User: The target is a copper amine oxidase-like N-terminal domain-containing protein from a Clostridiales bacterium.

Target sequence: MFNEGYALMIAHNNGETAVGLVKLPENIEKYQAGRLIRVFIDGKLLDFTDTDPIIENSRTLVPMRAVFEALGAEITWDQESMTVHGKKGETTVSLKIDDNTGYINNIPVKLDTPAKIKNSRTIVPIRFIAESFNADVEWDSSTQAVIITTK

Starting minibinder: MDVEKVLQIFQKFLSENKEKLKELVKNEKYEEIKKLRNEIAEELKKVVGEEKGERFAKIFIESLVITFKLESIMKRKGKNYQYFSVTPLQ

Modelled complex:
Amino acid sequence: MFNEGYALMIAHNNGETAVGLVKLPENIEKYQAGRLIRVFIDGKLLDFTDTDPIIENSRTLVPMRAVFEALGAEITWDQESMTVHGKKGETTVSLKIDDNTGYINNIPVKLDTPAKIKNSRTIVPIRFIAESFNADVEWDSSTQAVIITTK
Amino acid sequence: MDVEKVLQIFQKFLSENKEKLKELVKNEKYEEIKKLRNEIAEELKKVVGEEKGERFAKIFIESLVITFKLESIMKRKGKNYQYFSVTPLQ
Repeated sequence: MFNEGYALMIAHNNGETAVGLVKLPENIEKYQAGRLIRVFIDGKLLDFTDTDPIIENSRTLVPMRAVFEALGAEITWDQESMTVHGKKGETTVSLKIDDNTGYINNIPVKLDTPAKIKNSRTIVPIRFIAESFNADVEWDSSTQAVIITTK
Repeated sequence: MDVEKVLQIFQKFLSENKEKLKELVKNEKYEEIKKLRNEIAEELKKVVGEEKGERFAKIFIESLVITFKLESIMKRKGKNYQYFSVTPLQ
């Protein structure tokens, strides 16, 4: 076994940038190596274990549970209605699979593309996440990264 | 893998090109960023071979690009920003 696993480490603080290499533990599946699309919330890279973000109809779709929970929301699934519900404080959201209308505090919001199920997980347009939590969302095509910034 | 040589290549690139790369990112000069990526890829290939050299260069340059973009975004929001990433080179 000649290929020992190493990781690139970048640290950036107050205009100073440093680079390092660290040896990976034997079980390295926790890292997002090889993923096509990365998602950052306030500078922290999210880890996706079950399904990856995708681009469909020129829109970025992200795993709803992973992103919502990273933003402090609770997610529940209603199998009978095929509907995902989210809650954070007084804010509630809901959206039905294959419907182009979602709801934020019971107010309808048009989706750029319908919510879908992939690998038993709900994926949603990234813009719906921004509107649900009043967060800024930017797509960076040069690095294929979704950048979410809370207020 | 010759870890020390790879690290030296990364550190030399950063010391010589940090401010240039920040400016290219700010001005969205993607073709010039790609040229820098190709330059460091050629150096890395001499140490780790063709496939790994290309992959290491891509990972390194993209990680720096997102670092500088996040810094710019967070500054506009008036937030303190400290970025750490750990990206496997496999």

All structures and binding changes discussed here are computed predictions, not observations.

What does L70Y do in the binder's third helix?

Model: L70Y is predicted to be deleterious, so the starting design remains the parent sequence. Leu70 rests against the target's Phe40, Gly43 and Ile147. Tyrosine may be too bulky or polar for this hydrophobic patch, but the variant cannot be placed reliably, so its contacts are unknown.

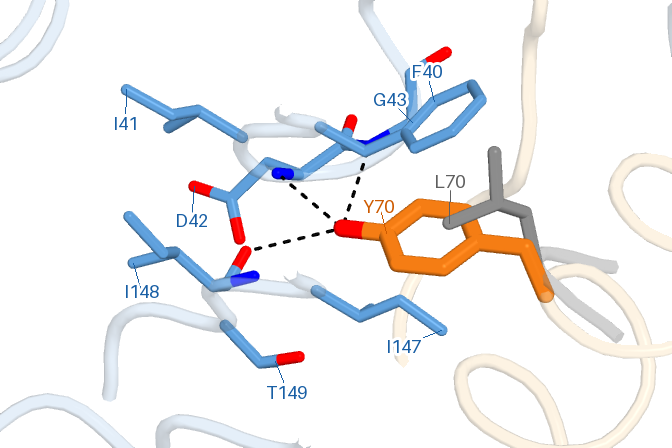
L70Y, with the old side chain gray, the new one orange and target residues, including Phe40, Gly43 and Ile147, blue. Throughout, dashed lines are the polar contacts of just the one model drawn; a bond that most other predictions lack is treated as absent in the text.

User: What about Q11M, in the first helix?

Model: Q11M is predicted to be neutral and is not kept. Gln11 only grazes the target's Val19, whereas methionine packs against it, apparently adding too little to matter.

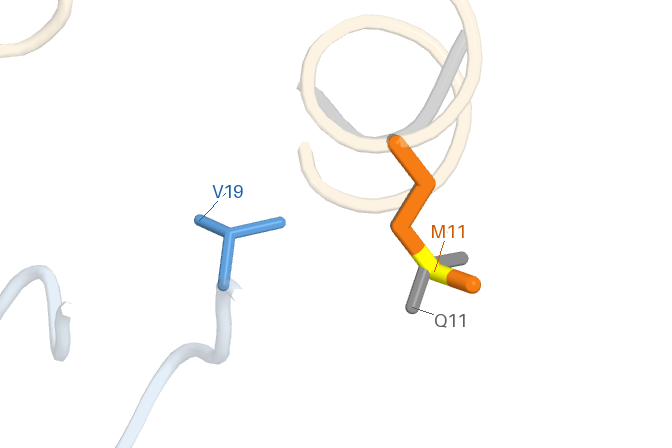
Q11M beside target Val19.

User: And E62W, in the third helix?

Model: E62W scores level with the parent sequence, so Glu62 stays. The glutamate lies against target Thr143, while the larger tryptophan merely brushes target Ser142 and Thr143. Elsewhere, binder Lys79 meets target Thr149, and binder Ile66 leaves target Ile147.

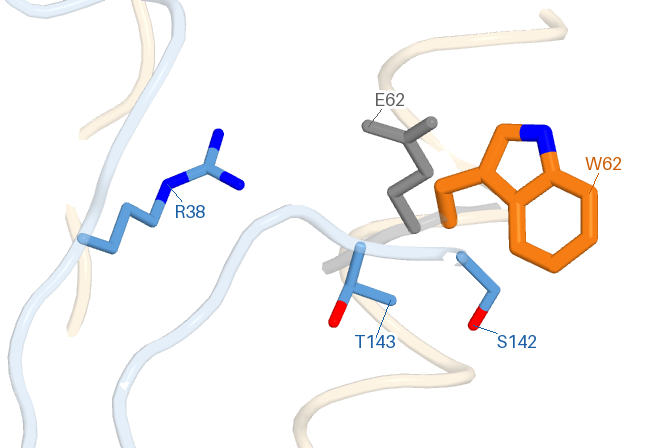
E62W with target Arg38, Ser142 and Thr143.

User: How does S85Q fare in the binder's strand?

Model: It is expected to bind about equally well and is set aside. Both residues form a backbone hydrogen bond with target Ile10. Glutamine also reaches target Phe40, and binder Ser63 gains a hydrogen bond to target Arg38, without evident benefit.

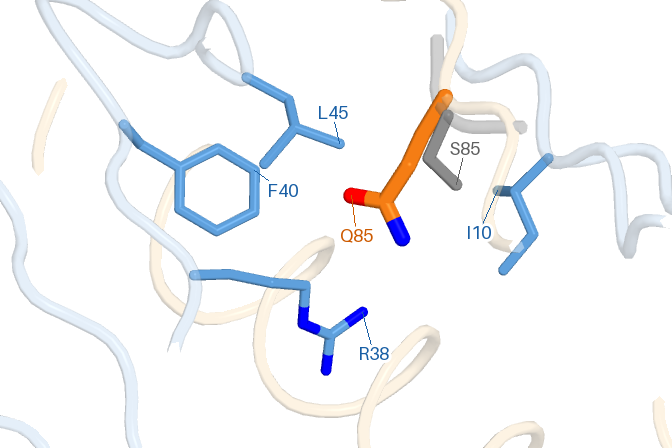
S85Q among target Ile10, Arg38, Phe40 and Leu45.

User: What happens with L14Q, in the first helix?

Model: Predicted binding hardly changes, and Leu14 remains. Leucine covers the target's Thr17, Ala18 and Val19. Glutamine keeps the Val19 contact and hydrogen-bonds to the Thr17 backbone, while binder Gln11 bonds to the Val19 backbone. These polar contacts may offset the lost packing.

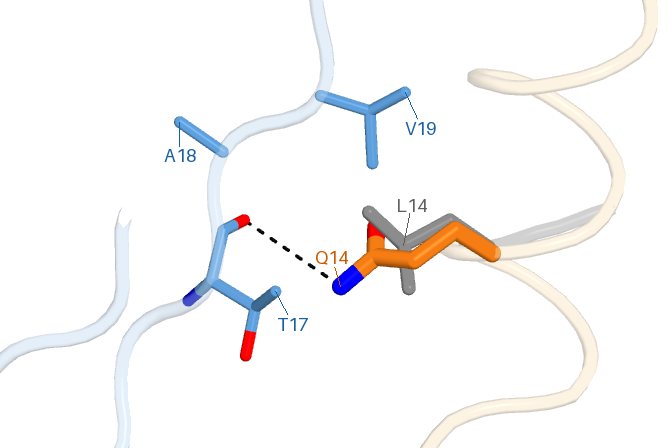
L14Q alongside target Thr17, Ala18 and Val19.

User: And Q82M, in the strand?

Model: By the model, this variant is about as likely to bind, so it is not adopted. Glutamine and methionine both lean on target Asn13, suggesting that the binder's amide is dispensable here.

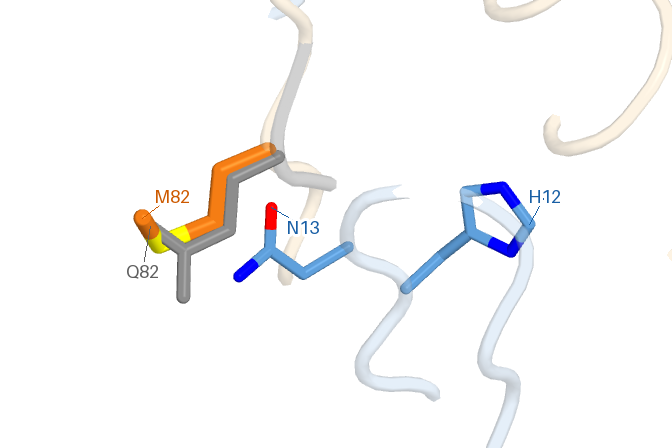
Q82M near target His12 and Asn13.

User: What does Y30L do in the second helix?

Model: The swap is predicted to be neutral, leaving Tyr30 in place. Tyrosine sits against target Ser142, which the shorter leucine scarcely reaches. Binder Lys69 gains a hydrogen bond to that serine, possibly compensating.

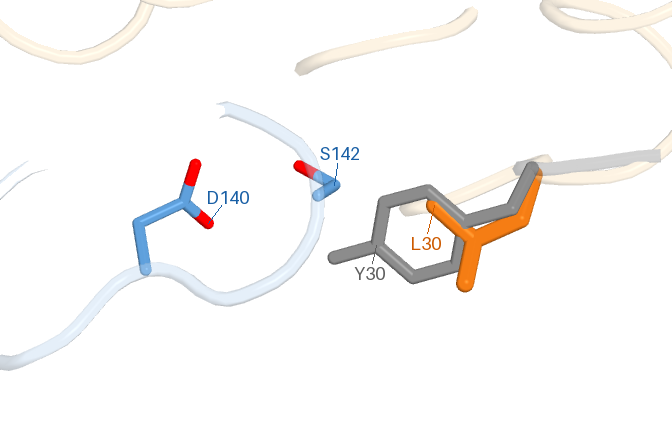
Y30L with target Asp140 and Ser142.

User: How about M1V, at the binder's N terminus?

Model: M1V scores much like the parent sequence and is dropped. The binder's Met1 contacts target Tyr6. Valine instead skims the target's own Met1, which binder Asp2 now also contacts. This terminal packing seems to matter little.

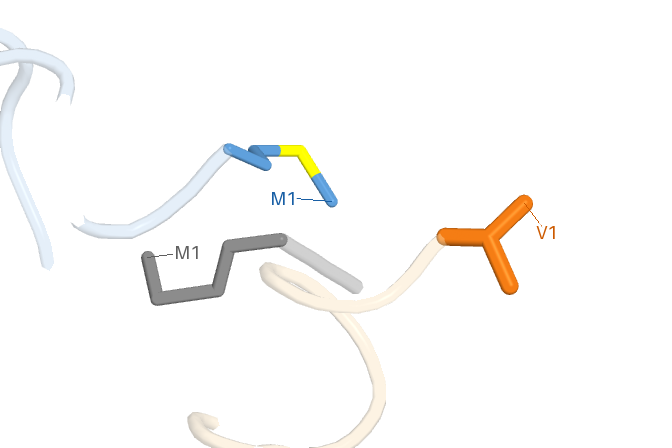
M1V near target Met1, with the old binder laid onto the new pose.

User: What is the effect of M74H, in the third helix?

Model: This variant is a poorer predicted binder, so Met74 is retained. Methionine lies against target Asp42, but no dependable arrangement emerges with histidine. A rigid, polar ring may fit less well than a flexible, nonpolar chain, though no new contacts are available to support that.

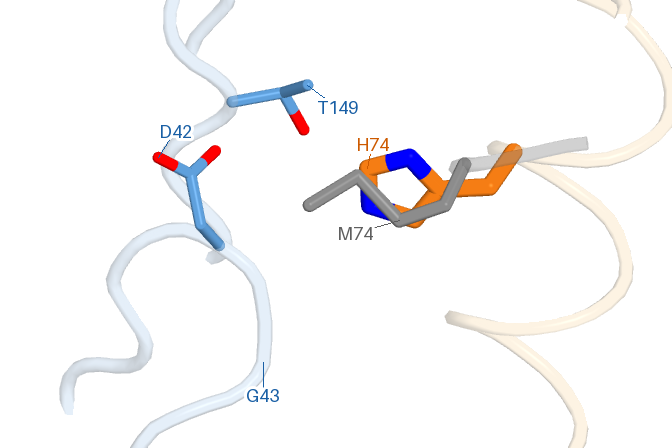
M74H beside target Asp42, Gly43 and Thr149.

User: And F84W, in the strand?

Model: F84W is expected to be neither a stronger nor a weaker binder, and Phe84 stays. Phenylalanine touches target Ala11, and the broader tryptophan also reaches target Met9, while binder Ser63 hydrogen-bonds to target Arg38. There seems to be room for a larger ring, but no reward.

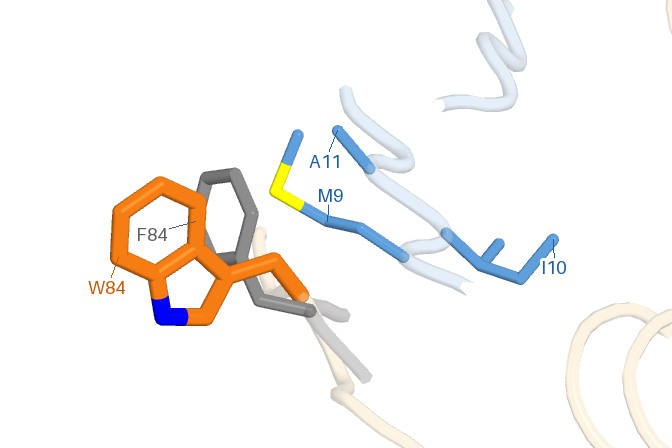
F84W with target Met9, Ile10 and Ala11.

User: What about T87V, farther along the strand?

Model: It is neutral in the prediction and is not carried forward. The backbone hydrogen bond to target Leu8 needs no side-chain hydroxyl and survives. Binder Ile59 and Lys69 gain contacts with target Ala33 and Ser142, respectively, while binder Phe10 and Phe68 lose target Val19 and His12.

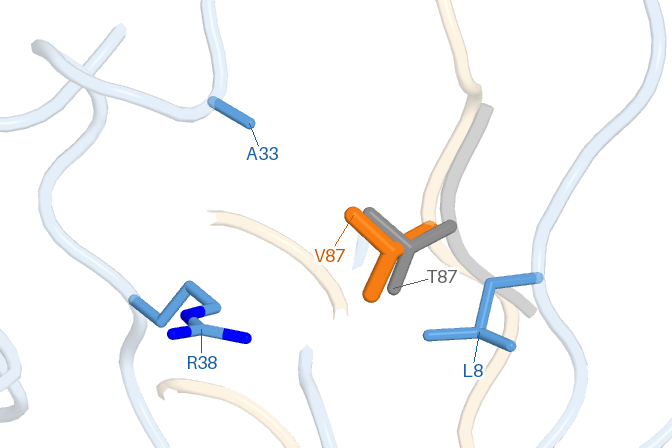
T87V near target Leu8, Ala33 and Arg38.

User: How does V3I do in the first helix?

Model: V3I scores about the same, leaving the parent sequence unchanged. Both branched, hydrophobic side chains nestle against target Tyr6 and Leu21, and the extra carbon finds no new partner.

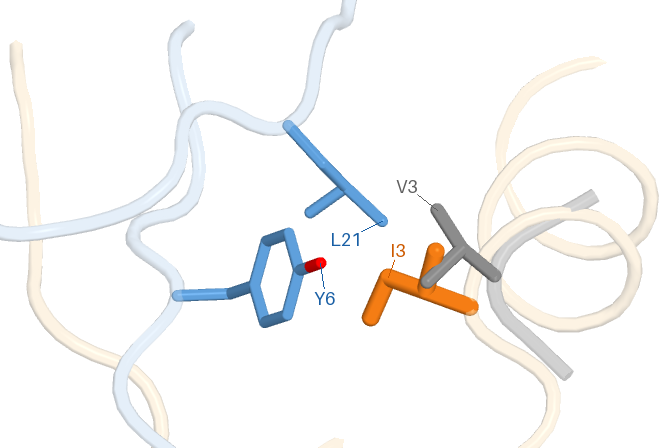
V3I beside target Tyr6 and Leu21.

User: And K79L, in the loop between the third helix and the strand?

Model: K79L is expected to be a far stronger binder and becomes the parent sequence. Lys79 forms a salt bridge with target Asp42 and hydrogen bonds with target Thr150. Leucine gives these up to pack against target Asp42 and Gly43.

The neighboring helix's contacts shift too. Binder Lys69 and Leu70 take over from Glu62 and Val65 at target Thr143, and binder Ile73 meets target Asp140. Binder Tyr30 also leaves target Ser142. Exposed polar bonds compete with water and often contribute little, so nonpolar packing and a reseated helix may explain the gain.

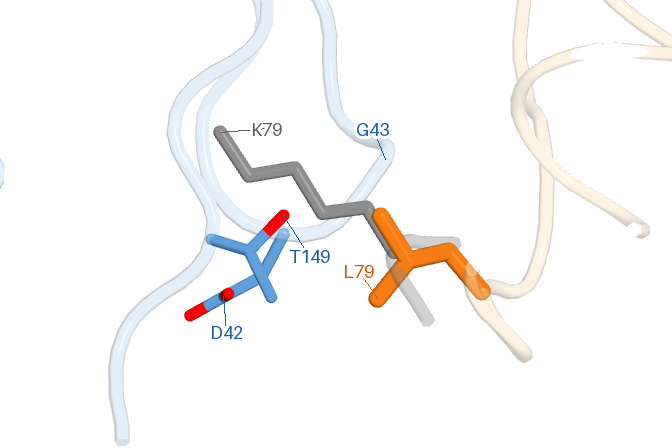
K79L with target Asp42, Gly43 and Thr149, the old binder laid onto the new pose.

User: What does V86T do in the strand?

Model: It is a comparable predicted binder to the parent sequence, which now carries Leu79, so Val86 stays. Valine and the similarly shaped threonine both rest on target Tyr31. Binder Val3 and Phe56 pick up target Phe2, while binder Met1 loses target Tyr6.

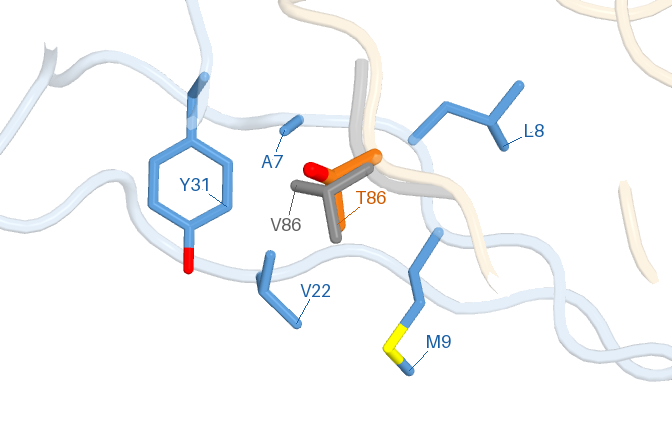
V86T among target Leu8, Met9, Val22 and Tyr31.

User: And F60P, in the third helix?

Model: F60P is predicted to be beneficial and joins K79L in the parent sequence. Phe60 contacts target Leu8 and Val19, while proline keeps only Leu8. Binder Leu7 now packs against Val19, binder Gln11 hydrogen-bonds to that valine's backbone, and binder Ile66 reaches target Ala33. Binder Met1, Val6 and Phe10 lose target Tyr6, Leu21 and Val19, respectively.

Proline usually disrupts helices. A bend or the removal of bulk might let these helices settle differently, but the contacts do not clearly explain the gain.

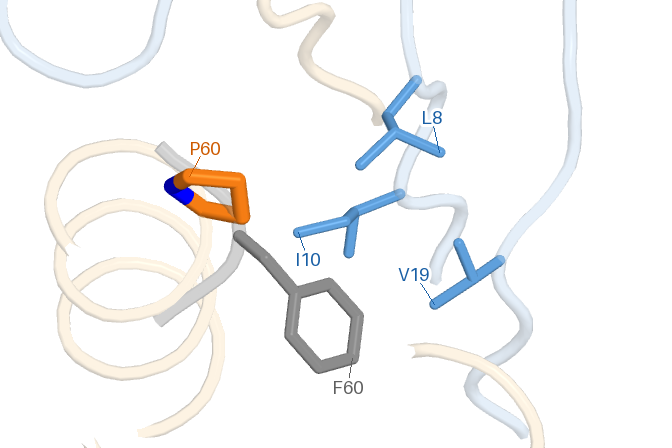
F60P near target Leu8, Ile10 and Val19.

User: Which design comes out best overall?

Model: K79L+F60P, a far better predicted binder than the starting design, with a confidently modelled interface.

Its sequence is: MDVEKVLQIFQKFLSENKEKLKELVKNEKYEEIKKLRNEIAEELKKVVGEEKGERFAKIPIESLVITFKLESIMKRKGLNYQYFSVTPLQ

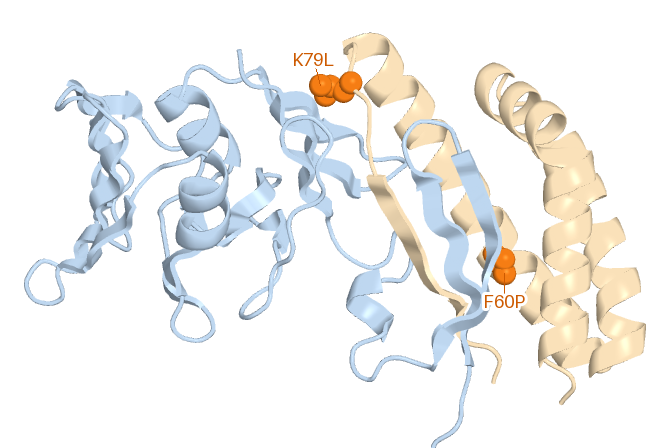
The whole final complex, with the target pale blue, the binder pale orange and the K79L+F60P side chains as orange spheres.

User: What does this target want from a binder?

Model: The predictions favor a strand paired with the target's backbone, flanked by hydrophobic helix contacts. Binder Tyr83, Ser85, Thr87 and Leu89 pair with target His12, Ile10, Leu8 and Tyr6, and the strand tolerates every side-chain swap tried. In the first helix, nonpolar Val3, Leu7, Phe10 and Leu14 cover target Tyr6, Leu8 and Thr17 through Leu21.

The most sensitive region lies around target Phe40, Asp42, Gly43 and Ile147. There the predictions favor nonpolar, nonaromatic side chains on the binder: Leu70, Met74 and especially Leu79. Nearby, binder Arg76 and Lys77 form salt bridges with the target's acidic Asp136 and Glu138 patch, though no swap tests them. Proline is favored over phenylalanine at binder position 60, at least alongside Leu79.

The predictions argue against tyrosine at binder position 70, histidine at 74 and keeping lysine at 79 for its salt bridge. Simply adding bulk at 3, 62, 84 or 85 brings no expected gain.